# Nanobody variants against a halobacterial GNAT family N-acetyltransferase

The site on this GNAT family N-acetyltransferase from Halobacteria poses a problem of mixed chemistry. Leucines and tyrosines offer surface to bury, but they lie among charged side chains and exposed backbone groups, which need polar partners once a binder displaces their water.

Target sequence: MIRLARPDDRERLREIQTHLGEPNPALLAYAVDGPPVVLVSATPDGDLAGYLVALHDAETSYVAEIVVAPAYRREGRARRLLAAAFDYLRERDCARVRLSVHPANDAARRLYESMGFEESGREGEYYDDGSDAITMSREL

Starting nanobody: QLQLVESGGGLVQAGGSLRLSCTASGSALRMGWFRQGPGKEREFVAYIIVSDGSTYYADSVKGRFTISRDNAKNTLYLQMNSLKSEDTAVYYCAADINTGGFETVWGKGTRVTVSS

Modelled complex:
Amino acid sequence: MIRLARPDDRERLREIQTHLGEPNPALLAYAVDGPPVVLVSATPDGDLAGYLVALHDAETSYVAEIVVAPAYRREGRARRLLAAAFDYLRERDCARVRLSVHPANDAARRLYESMGFEESGREGEYYDDGSDAITMSREL
Amino acid sequence: QLQLVESGGGLVQAGGSLRLSCTASGSALRMGWFRQGPGKEREFVAYIIVSDGSTYYADSVKGRFTISRDNAKNTLYLQMNSLKSEDTAVYYCAADINTGGFETVWGKGTRVTVSS
């Protein structure tokens, strides 16, 4: 089940966010109570398995975070979160969605490509291993 | 490790302007400004996506603040116009070097005080 986040999800979302290497609670707090889109993946028993944060304005949006808790990975939840984000942002007249990905993350790149993302840019030597940062975009 | 150095904070009268700078020692995917007012939690102000220059703002500052970046100087700016007393805070530069917030690097902050 994909739904918009609610204020009382905040504590559970912060717990899920800790699976990022260096979480940014201020971004999440802004997003839950503010203009960004926050979508959650809920289990049938009401647990939260993951979330997506998209920053957007009138024309464009940027997926800042996609996090699925380890216990719920490999169940198609990231795909469902992205699909719901496309529908929500399309209704808000966003024309394009972007995100960034490490070139070595083949699983994420494959997922994004299957969802209609295409590489739109590279920035050289952004990562510690000297590899490029890849920006991908999709029309809505 | 990436180092961020903020400058440009100070005392300014309400209605005034101030420009903050943040010099980065290396590359980042995204850079932004956050602030922490007295007795408050740190909050989002503005973000810029380095690869394409896209910008995003908190509603409280949209139309008054402008985030920008000078690629040649590797410097992030925050132009703050029409300042209000509620803009009083320590302003922090932040940079993400990987998608999904693998590591958010923070500056030490620069203090902005808006007097009425």
């Amino acid at each position: 089940m994909i739904r918009l986040a609610r204020p009382d999800d905040r504590e559970r979302l912060r717990e899920i966010q800790t699976h990022l290497g260096e979480p940014n609670p201020a971004l999440l707090a802004y997003a839950v109570d503010g203009p960004p889109v926050v979508l959650v993946s809920a289990t049938p028993d009401g647990d939260l398995a993951g979330y997506l944060v998209a920053l957007h304005d009138a024309e464009t949006s940027y997926v800042a975070e996609i996090v699925v808790a380890p216990a719920y990975r490999r169940e198609g939840r990231a795909r469902r979160l992205l699909a719901a984000a496309f529908d929500y942002l399309r209704e808000r007249d966003c024309a394009r969605v972007r995100l960034s990905v490490h070139p070595a993350n083949d699983a994420a790149r494959r997922l994004y490509e299957s969802m209609g993302f295409e590489e739109s840019g590279r920035e050289g030597e952004y990562y510690d291993d000297g590899s490029d940062a890849i920006t991908m975009s999709r029309e809505l | 490790q990436l180092q961020l150095v903020e400058s440009g904070g100070g005392l300014v009268q309400a209605g005034g302007s101030l420009r903050l700078s943040c010099t980065a020692s290396g590359s980042a995917l995204r850079m932004g400004w956050f602030r922490q007012g007295p007795g408050k939690e740190r909050e989002f102000v503005a973000y810029i996506i380095v690869s394409d220059g896209s910008t995003y703002y908190a509603d409280s500052v949209k139309g008054r603040f402008t985030i920008s970046r000078d690629n040649a100087k590797n410097t992030l700016y925050l132009q703050m116009n029409s300042l209000k007393s509620e803009d009083t805070a320590v302003y922090y530069c932040a940079a993400d070097i990987n998608t999904g917030g693998f590591e958010t690097v923070w500056g030490k902050g620069t203090r902005v005080t808006v007097s009425s």

All structures and effects on binding described here came from calculation, not experiment.

In the starting design, the nanobody's Phe34, Phe44 and Trp106 covered the target's stretch from Asn24 to Tyr30. Its Tyr47, Ile49 and Tyr56 rested on the strands carrying target Leu55 and Tyr62, and its Asp52 formed a salt bridge with target Arg98. Every replacement below was made in the nanobody, whose binding loops are called CDR1, CDR2 and CDR3, and each round was built on and compared with the running best.

## Round 1: leucine 29 to isoleucine, threonine 99 to glycine, glutamate 103 to lysine

Predicted affinity increased greatly, and this variant became the running best. In CDR3, Lys103 lay against target Glu22 as the glutamate had, plausibly turning repulsion into attraction. Gly99 gave up the threonine's hydrogen bond to the backbone of target Ser100, while Ile29 in CDR1 kept target Ala133 but left Ser100.

Elsewhere, the nanobody's Phe44 gained packing on target Leu27, its Val50 reached target Glu123, and its Tyr56 formed a hydrogen bond to target Thr60. The glycine may have let the surfaces settle together, but no single replacement could be credited.

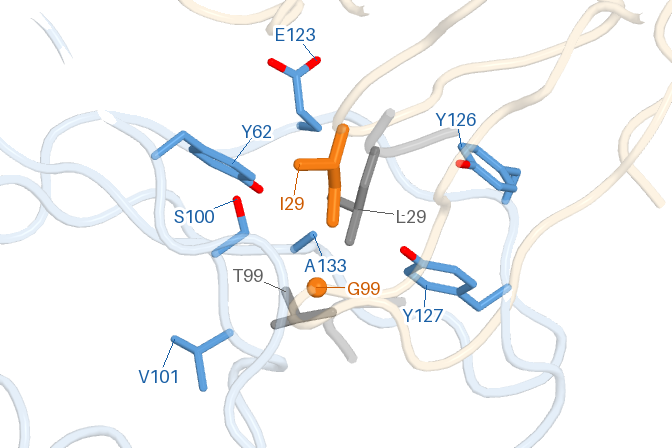
Leucine 29 to isoleucine and threonine 99 to glycine near target Ser100 and Ala133, with old side chains gray, new ones orange and target residues blue. Here and below, any dashes link polar atoms that lie close in one sampled model; some don't hold up in repeat predictions, and the text doesn't count them.

## Round 2: serine 51 to glycine, glycine 99 to threonine

This pair was strongly disfavored by the calculation. Ser51 in CDR2 had only grazed target Glu123 and Thr135, and Gly99 had grazed target Ser100 and Val101. The variant could not be placed reliably, and such light contacts did not explain why.

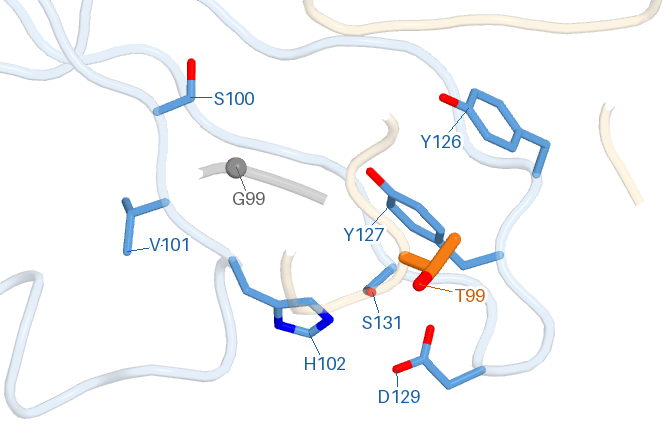
Glycine 99 to threonine, laid onto the earlier pose near target Ser100 and Val101.

## Round 3: valine 50 to histidine, serine 51 to lysine, isoleucine 97 to phenylalanine

The variant was predicted to bind much more weakly. Val50 had packed against target Glu123 and Ile97 against target Tyr127. All three new side chains were larger, so crowding may have outweighed any attraction between the lysine and Glu123, though no dependable structure emerged to show it.

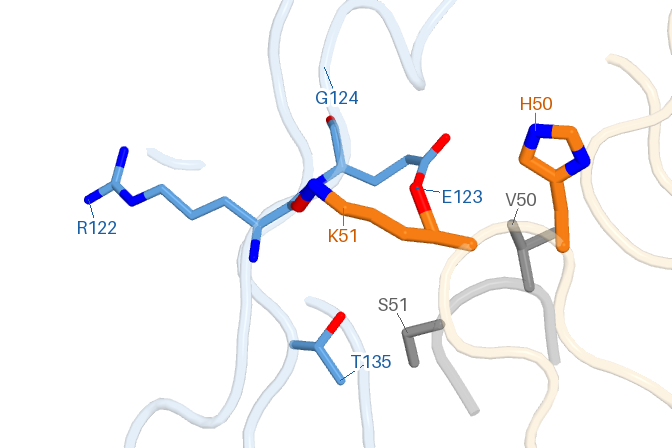
Serine 51 to lysine and valine 50 to histidine near target Glu123 and Thr135.

## Round 4: arginine 30 to valine, serine 54 to phenylalanine, glycine 99 to leucine

These replacements were predicted to destabilize the complex severely. Arg30 in CDR1 had lain against target Tyr62 and Ala64 and hydrogen bonded to the Ala64 backbone. Valine, short and nonpolar, kept only Tyr62. Phe54 found target Thr60 and Leu99 found target Ser100, but the nanobody shifted and lost the contacts that its Phe44, Val50 and Tyr56 had gained in round 1.

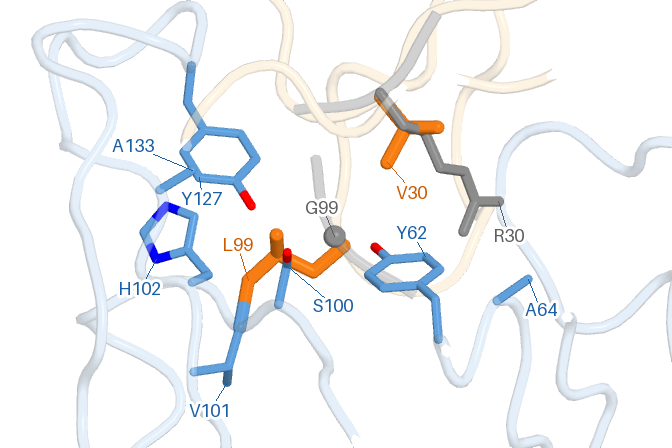
Arginine 30 to valine and glycine 99 to leucine near target Tyr62, Ala64 and Ser100.

## Round 5: serine 27 to aspartate, serine 54 to threonine, glycine 99 to serine

Predicted affinity decreased sharply, and the binding mode became uncertain. Ser27 had rested on target Tyr126, in an acidic stretch that might repel an aspartate. Even a small serine could also have restricted the backbone at nanobody position 99.

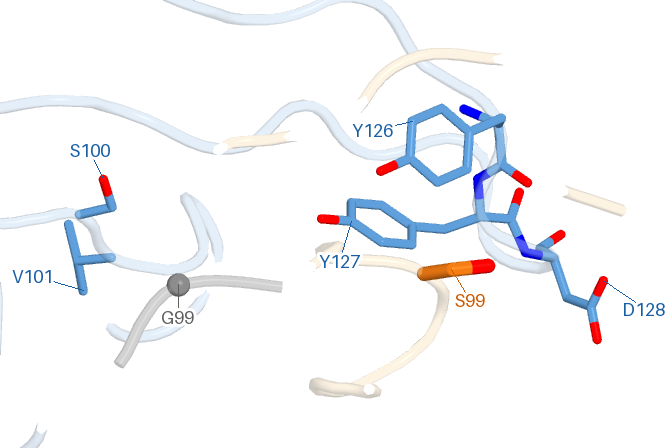
Glycine 99 to serine, laid onto the earlier pose near target Ser100 and Tyr127.

## Round 6: glycine 26 to alanine, serine 27 to methionine, glycine 99 to lysine

The result was expected to be a far weaker binder. Gly26 and Ser27 had sat by target Tyr126, and Gly99 by target Ser100. No clear arrangement was found for the variant, perhaps because it added bulk while removing flexible glycines from both CDR1 and CDR3.

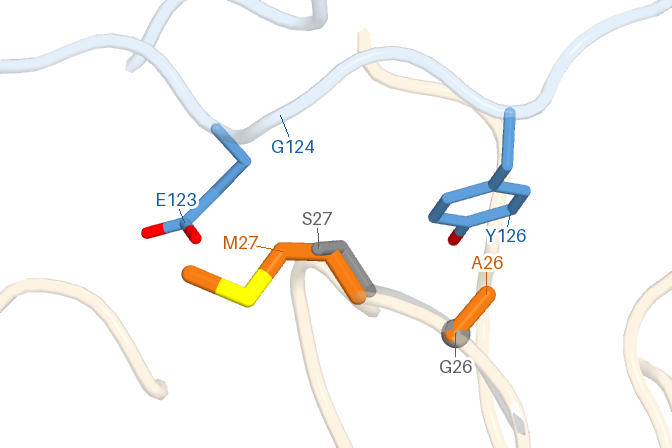
Serine 27 to methionine and glycine 26 to alanine, laid onto the earlier pose near target Glu123 and Tyr126.

## Round 7: arginine 30 to tyrosine, lysine 103 to tyrosine

The calculation heavily disfavored the two tyrosines. Tyr30 of the nanobody packed against target Leu55 and Tyr62 but lacked the arginine's bond to the Ala64 backbone. Tyr103 touched target Gly21 and Glu22 and hydrogen bonded to Asp128, at the cost of a positive charge beside Glu22. The nanobody moved, and its Phe44 and Tyr47 both left target Leu27. The new contacts apparently could not repay these losses.

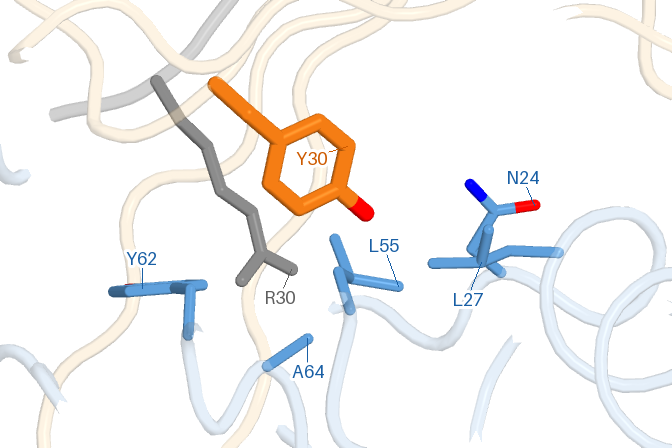
Arginine 30 to tyrosine near target Leu55, Tyr62 and Ala64.

## Round 8: alanine 28 to leucine, arginine 30 to lysine

Much weaker binding was predicted, with no trustworthy placement. Lysine kept the charge but lacked arginine's flat guanidinium group, which may suit both the ring of target Tyr62 and the Ala64 backbone. Leucine also added bulk where Ala28 had just brushed target Glu123, so either could have been responsible.

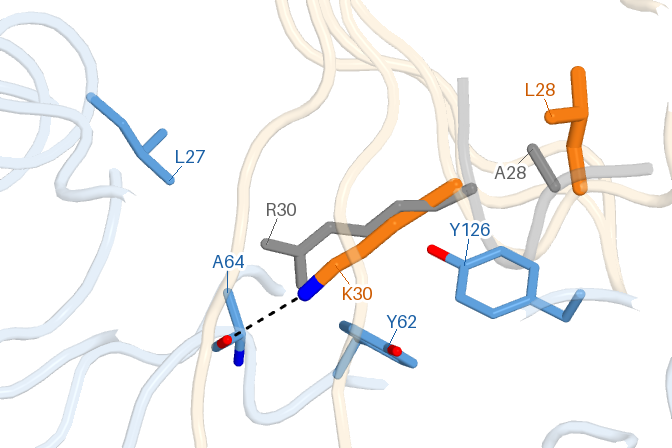
Arginine 30 to lysine and alanine 28 to leucine near target Tyr62, Ala64 and Tyr126.

## Round 9: arginine 30 to tryptophan, valine 50 to leucine, isoleucine 97 to leucine

This set was predicted to destabilize the complex greatly. Trp30 lay on target Leu55 instead of Tyr62 and Ala64, Leu50 held no steady contact, and Leu97 moved from target Tyr127 to Tyr126. The shifted nanobody gained a salt bridge from Lys103 to target Asp128, but lost packing on the target helix and brought its Asp52 near the like charge of target Asp57. As in rounds 4 and 7, the movement suggested that Arg30 helped to set the orientation.

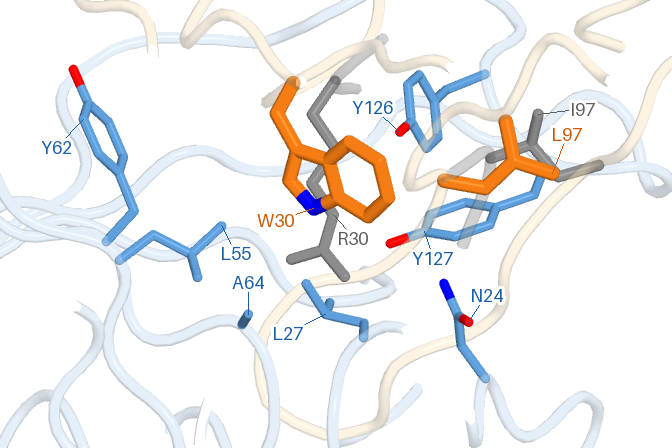
Arginine 30 to tryptophan and isoleucine 97 to leucine near target Leu55, Tyr62, Tyr126 and Tyr127.

## Round 10: valine 50 to lysine, isoleucine 97 to proline

Predicted affinity fell steeply. The branched side chains that had met target Glu123 and Tyr127 were gone, and proline may have distorted CDR3 by constraining its backbone. The modelled complex was too uncertain to confirm this.

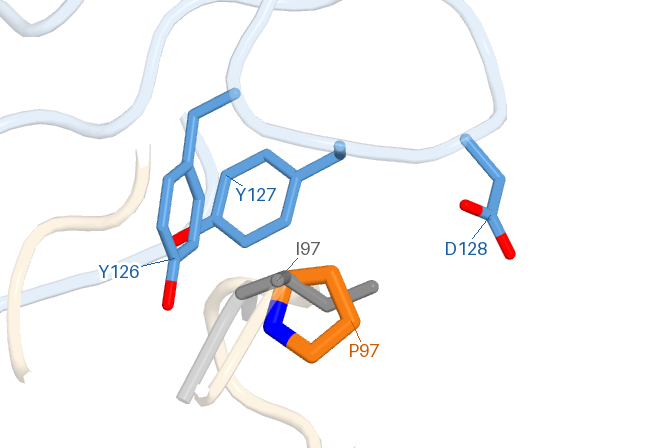
Isoleucine 97 to proline near target Tyr126, Tyr127 and Asp128.

## Round 11: tyrosine 47 to serine, asparagine 98 to leucine

A much weaker binder was expected from this pair, and its position was unresolved. The framework's Tyr47 had spanned target Leu27 and Leu55, a nonpolar patch that serine could hardly cover. Asn98 had only skimmed target His102, although an effect on loop shape remained possible.

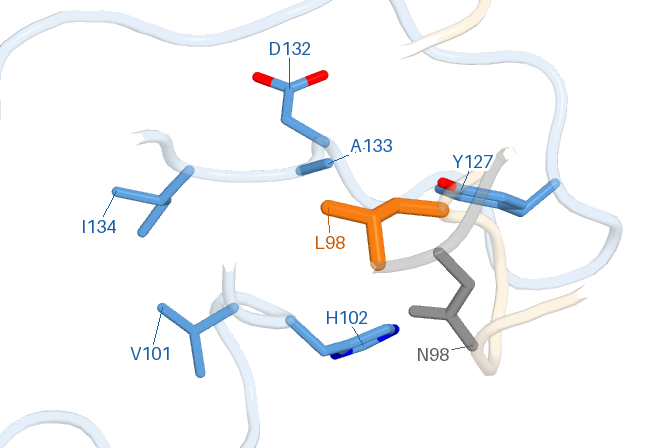
Asparagine 98 to leucine, laid onto the earlier pose near target His102 and Tyr127.

## Round 12: aspartate 52 to glutamine, glycine 101 to isoleucine

The variant was predicted to bind far more weakly and found no convincing fit. Neutral glutamine could not reproduce the salt bridge from Asp52 to target Arg98. Gly101 had bonded backbone to backbone with target Ala64, a close approach that branched isoleucine might obstruct.

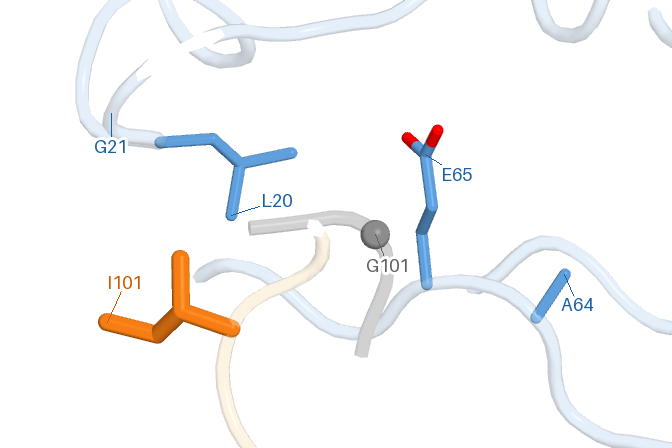
Glycine 101 to isoleucine, laid onto the earlier pose near target Gly21 and Ala64.

## Round 13: serine 27 to methionine, asparagine 98 to tyrosine

Together these were strongly disfavored by the calculation. Small polar residues beside target Tyr126 and His102 had given way to large ones. Limited room was a possible cause, but the new contacts could not be established.

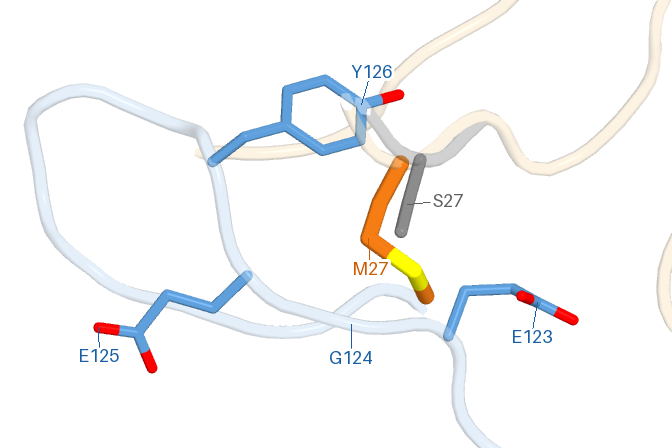
Serine 27 to methionine, laid onto the earlier pose near target Glu123 and Tyr126.

## Round 14: isoleucine 29 to leucine, arginine 30 to tyrosine, glycine 99 to threonine

A large decrease in predicted affinity followed, with no well-defined complex. Leu29 and Thr99 restored the starting residues by target Ala133 and Ser100, while tyrosine displaced the arginine that had bonded to target Ala64. Partly undoing round 1 may have compounded that loss.

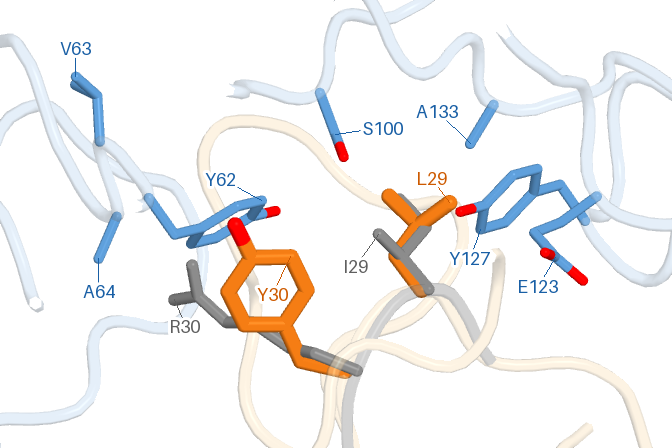
Arginine 30 to tyrosine and isoleucine 29 to leucine, laid onto the earlier pose near target Tyr62, Ala64 and Ala133.

## Round 15: threonine 55 to arginine, tyrosine 56 to glutamine, phenylalanine 102 to serine

Severe destabilization of the complex was predicted. Tyr56 had covered target Leu55, His56, Ser61 and Tyr62 and bonded to Thr60, while Phe102 had lain on target Leu20 and Gly21. Thr55 had scarcely reached target Asp57. Removing both rings probably cost much buried surface, though the variant's geometry stayed in doubt.

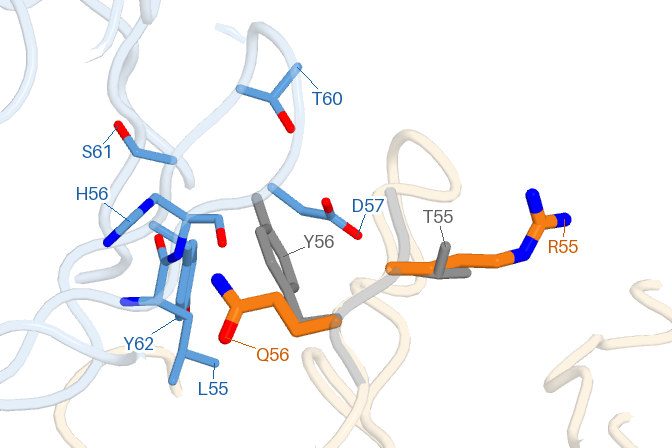
Tyrosine 56 to glutamine and threonine 55 to arginine, laid onto the earlier pose near target Leu55, Asp57 and Tyr62.

## Round 16: asparagine 98 to glutamine, glycine 99 to threonine, lysine 103 to tyrosine

This CDR3 variant was expected to be a much weaker binder and could not be positioned with confidence. It put a side chain back beside target Ser100 and removed the positive charge beside target Glu22, possibly erasing benefits of round 1.

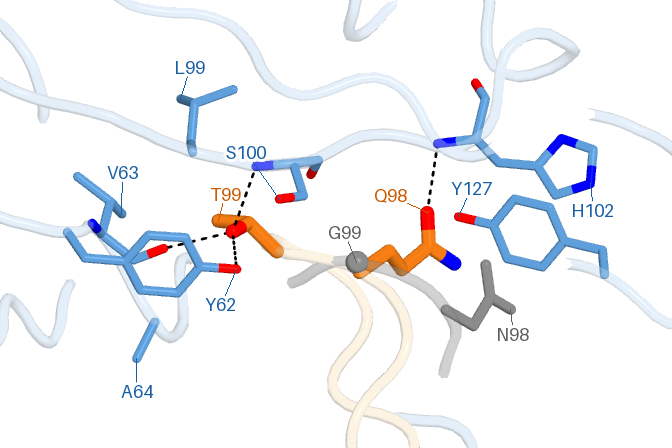
Glycine 99 to threonine and asparagine 98 to glutamine near target Ser100, His102 and Tyr127.

## Round 17: isoleucine 29 to arginine, valine 50 to isoleucine

Binding was predicted to be far weaker. Ile29 had made a nonpolar contact with target Ala133, perhaps a poor setting for a long, charged arginine, and Ile50 added bulk by target Glu123. No reliable structure was available to distinguish these effects.

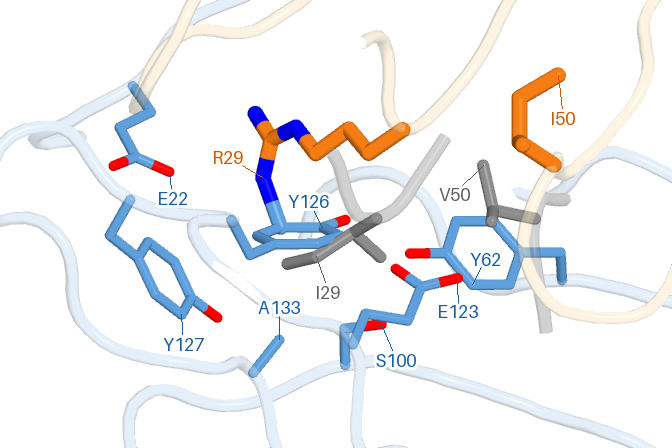
Isoleucine 29 to arginine and valine 50 to isoleucine near target Glu123 and Ala133.

## Round 18: serine 54 to aspartate, glycine 101 to glutamine

The variant was predicted to bind more tightly and became the running best. Ser54 had made only glancing contact with target Thr60 and Arg98, whereas Asp54 formed salt bridges with target Arg96 and Arg98. Gln101 traded the glycine's backbone bond to target Ala64 for packing on target Gly21.

The nanobody's Arg30 gained a hydrogen bond to target Tyr62, and its Phe102 a backbone bond to target Leu20. In exchange, Ile29 left target Ala133, Phe44 left target Leu27, and Asp59 lost a backbone hydrogen bond to target Tyr30. Charge pairing was a plausible source of the gain, but neither replacement was tried alone.

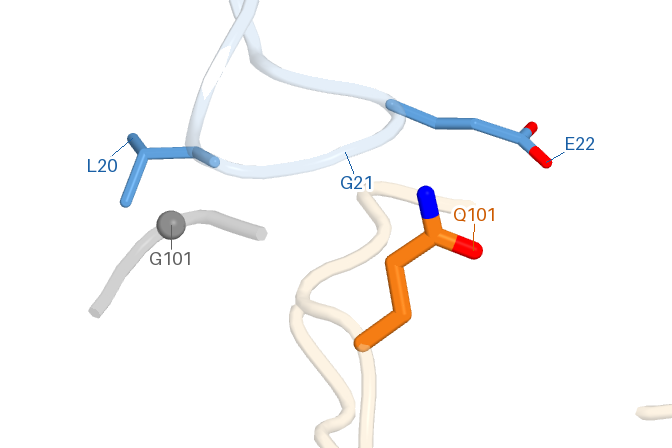
Glycine 101 to glutamine near target Leu20, Gly21 and Glu22, with the old binder laid onto the new pose.

## The final design

The best design overall came from round 18 and was predicted to bind far more tightly than the start, with a confidently modelled interface. It carried Ile29, Gly99 and Lys103 from round 1, together with Asp54 and Gln101.

Final nanobody: QLQLVESGGGLVQAGGSLRLSCTASGSAIRMGWFRQGPGKEREFVAYIIVSDGDTYYADSVKGRFTISRDNAKNTLYLQMNSLKSEDTAVYYCAADINGGQFKTVWGKGTRVTVSS

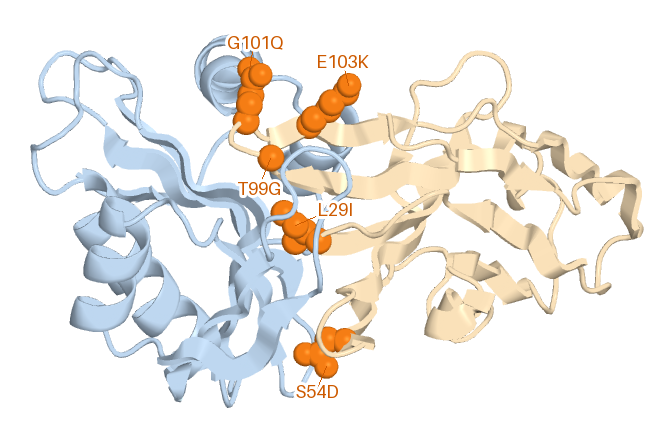
The whole final complex, with the target pale blue, the nanobody pale orange and side chains that differ from the start as orange spheres.

## What this target wants from a binder

The predictions favored arginine at nanobody position 30, reaching target Tyr62 and the Ala64 backbone, amid broad aromatic packing. The nanobody's Phe34, Phe44 and Tyr47 covered the target helix, its Tyr56 the strands, and its Phe102 the loop after target Leu20, where backbone hydrogen bonds also formed. They favored locally matched charges as well: aspartates at 52 and 54 facing the target's Arg96 and Arg98 patch, and lysine at 103 beside target Glu22.

The favored designs kept glycine at nanobody position 99, small residues at 26 to 28, and compact branched ones at 29, 50 and 97. Variants that replaced Arg30, restored a side chain at 99, enlarged Val50 or Asn98, or removed interface rings were all disfavored, whereas position 101 could accommodate glutamine. Because replacements always came in groups, these preferences apply most firmly to the combinations tried.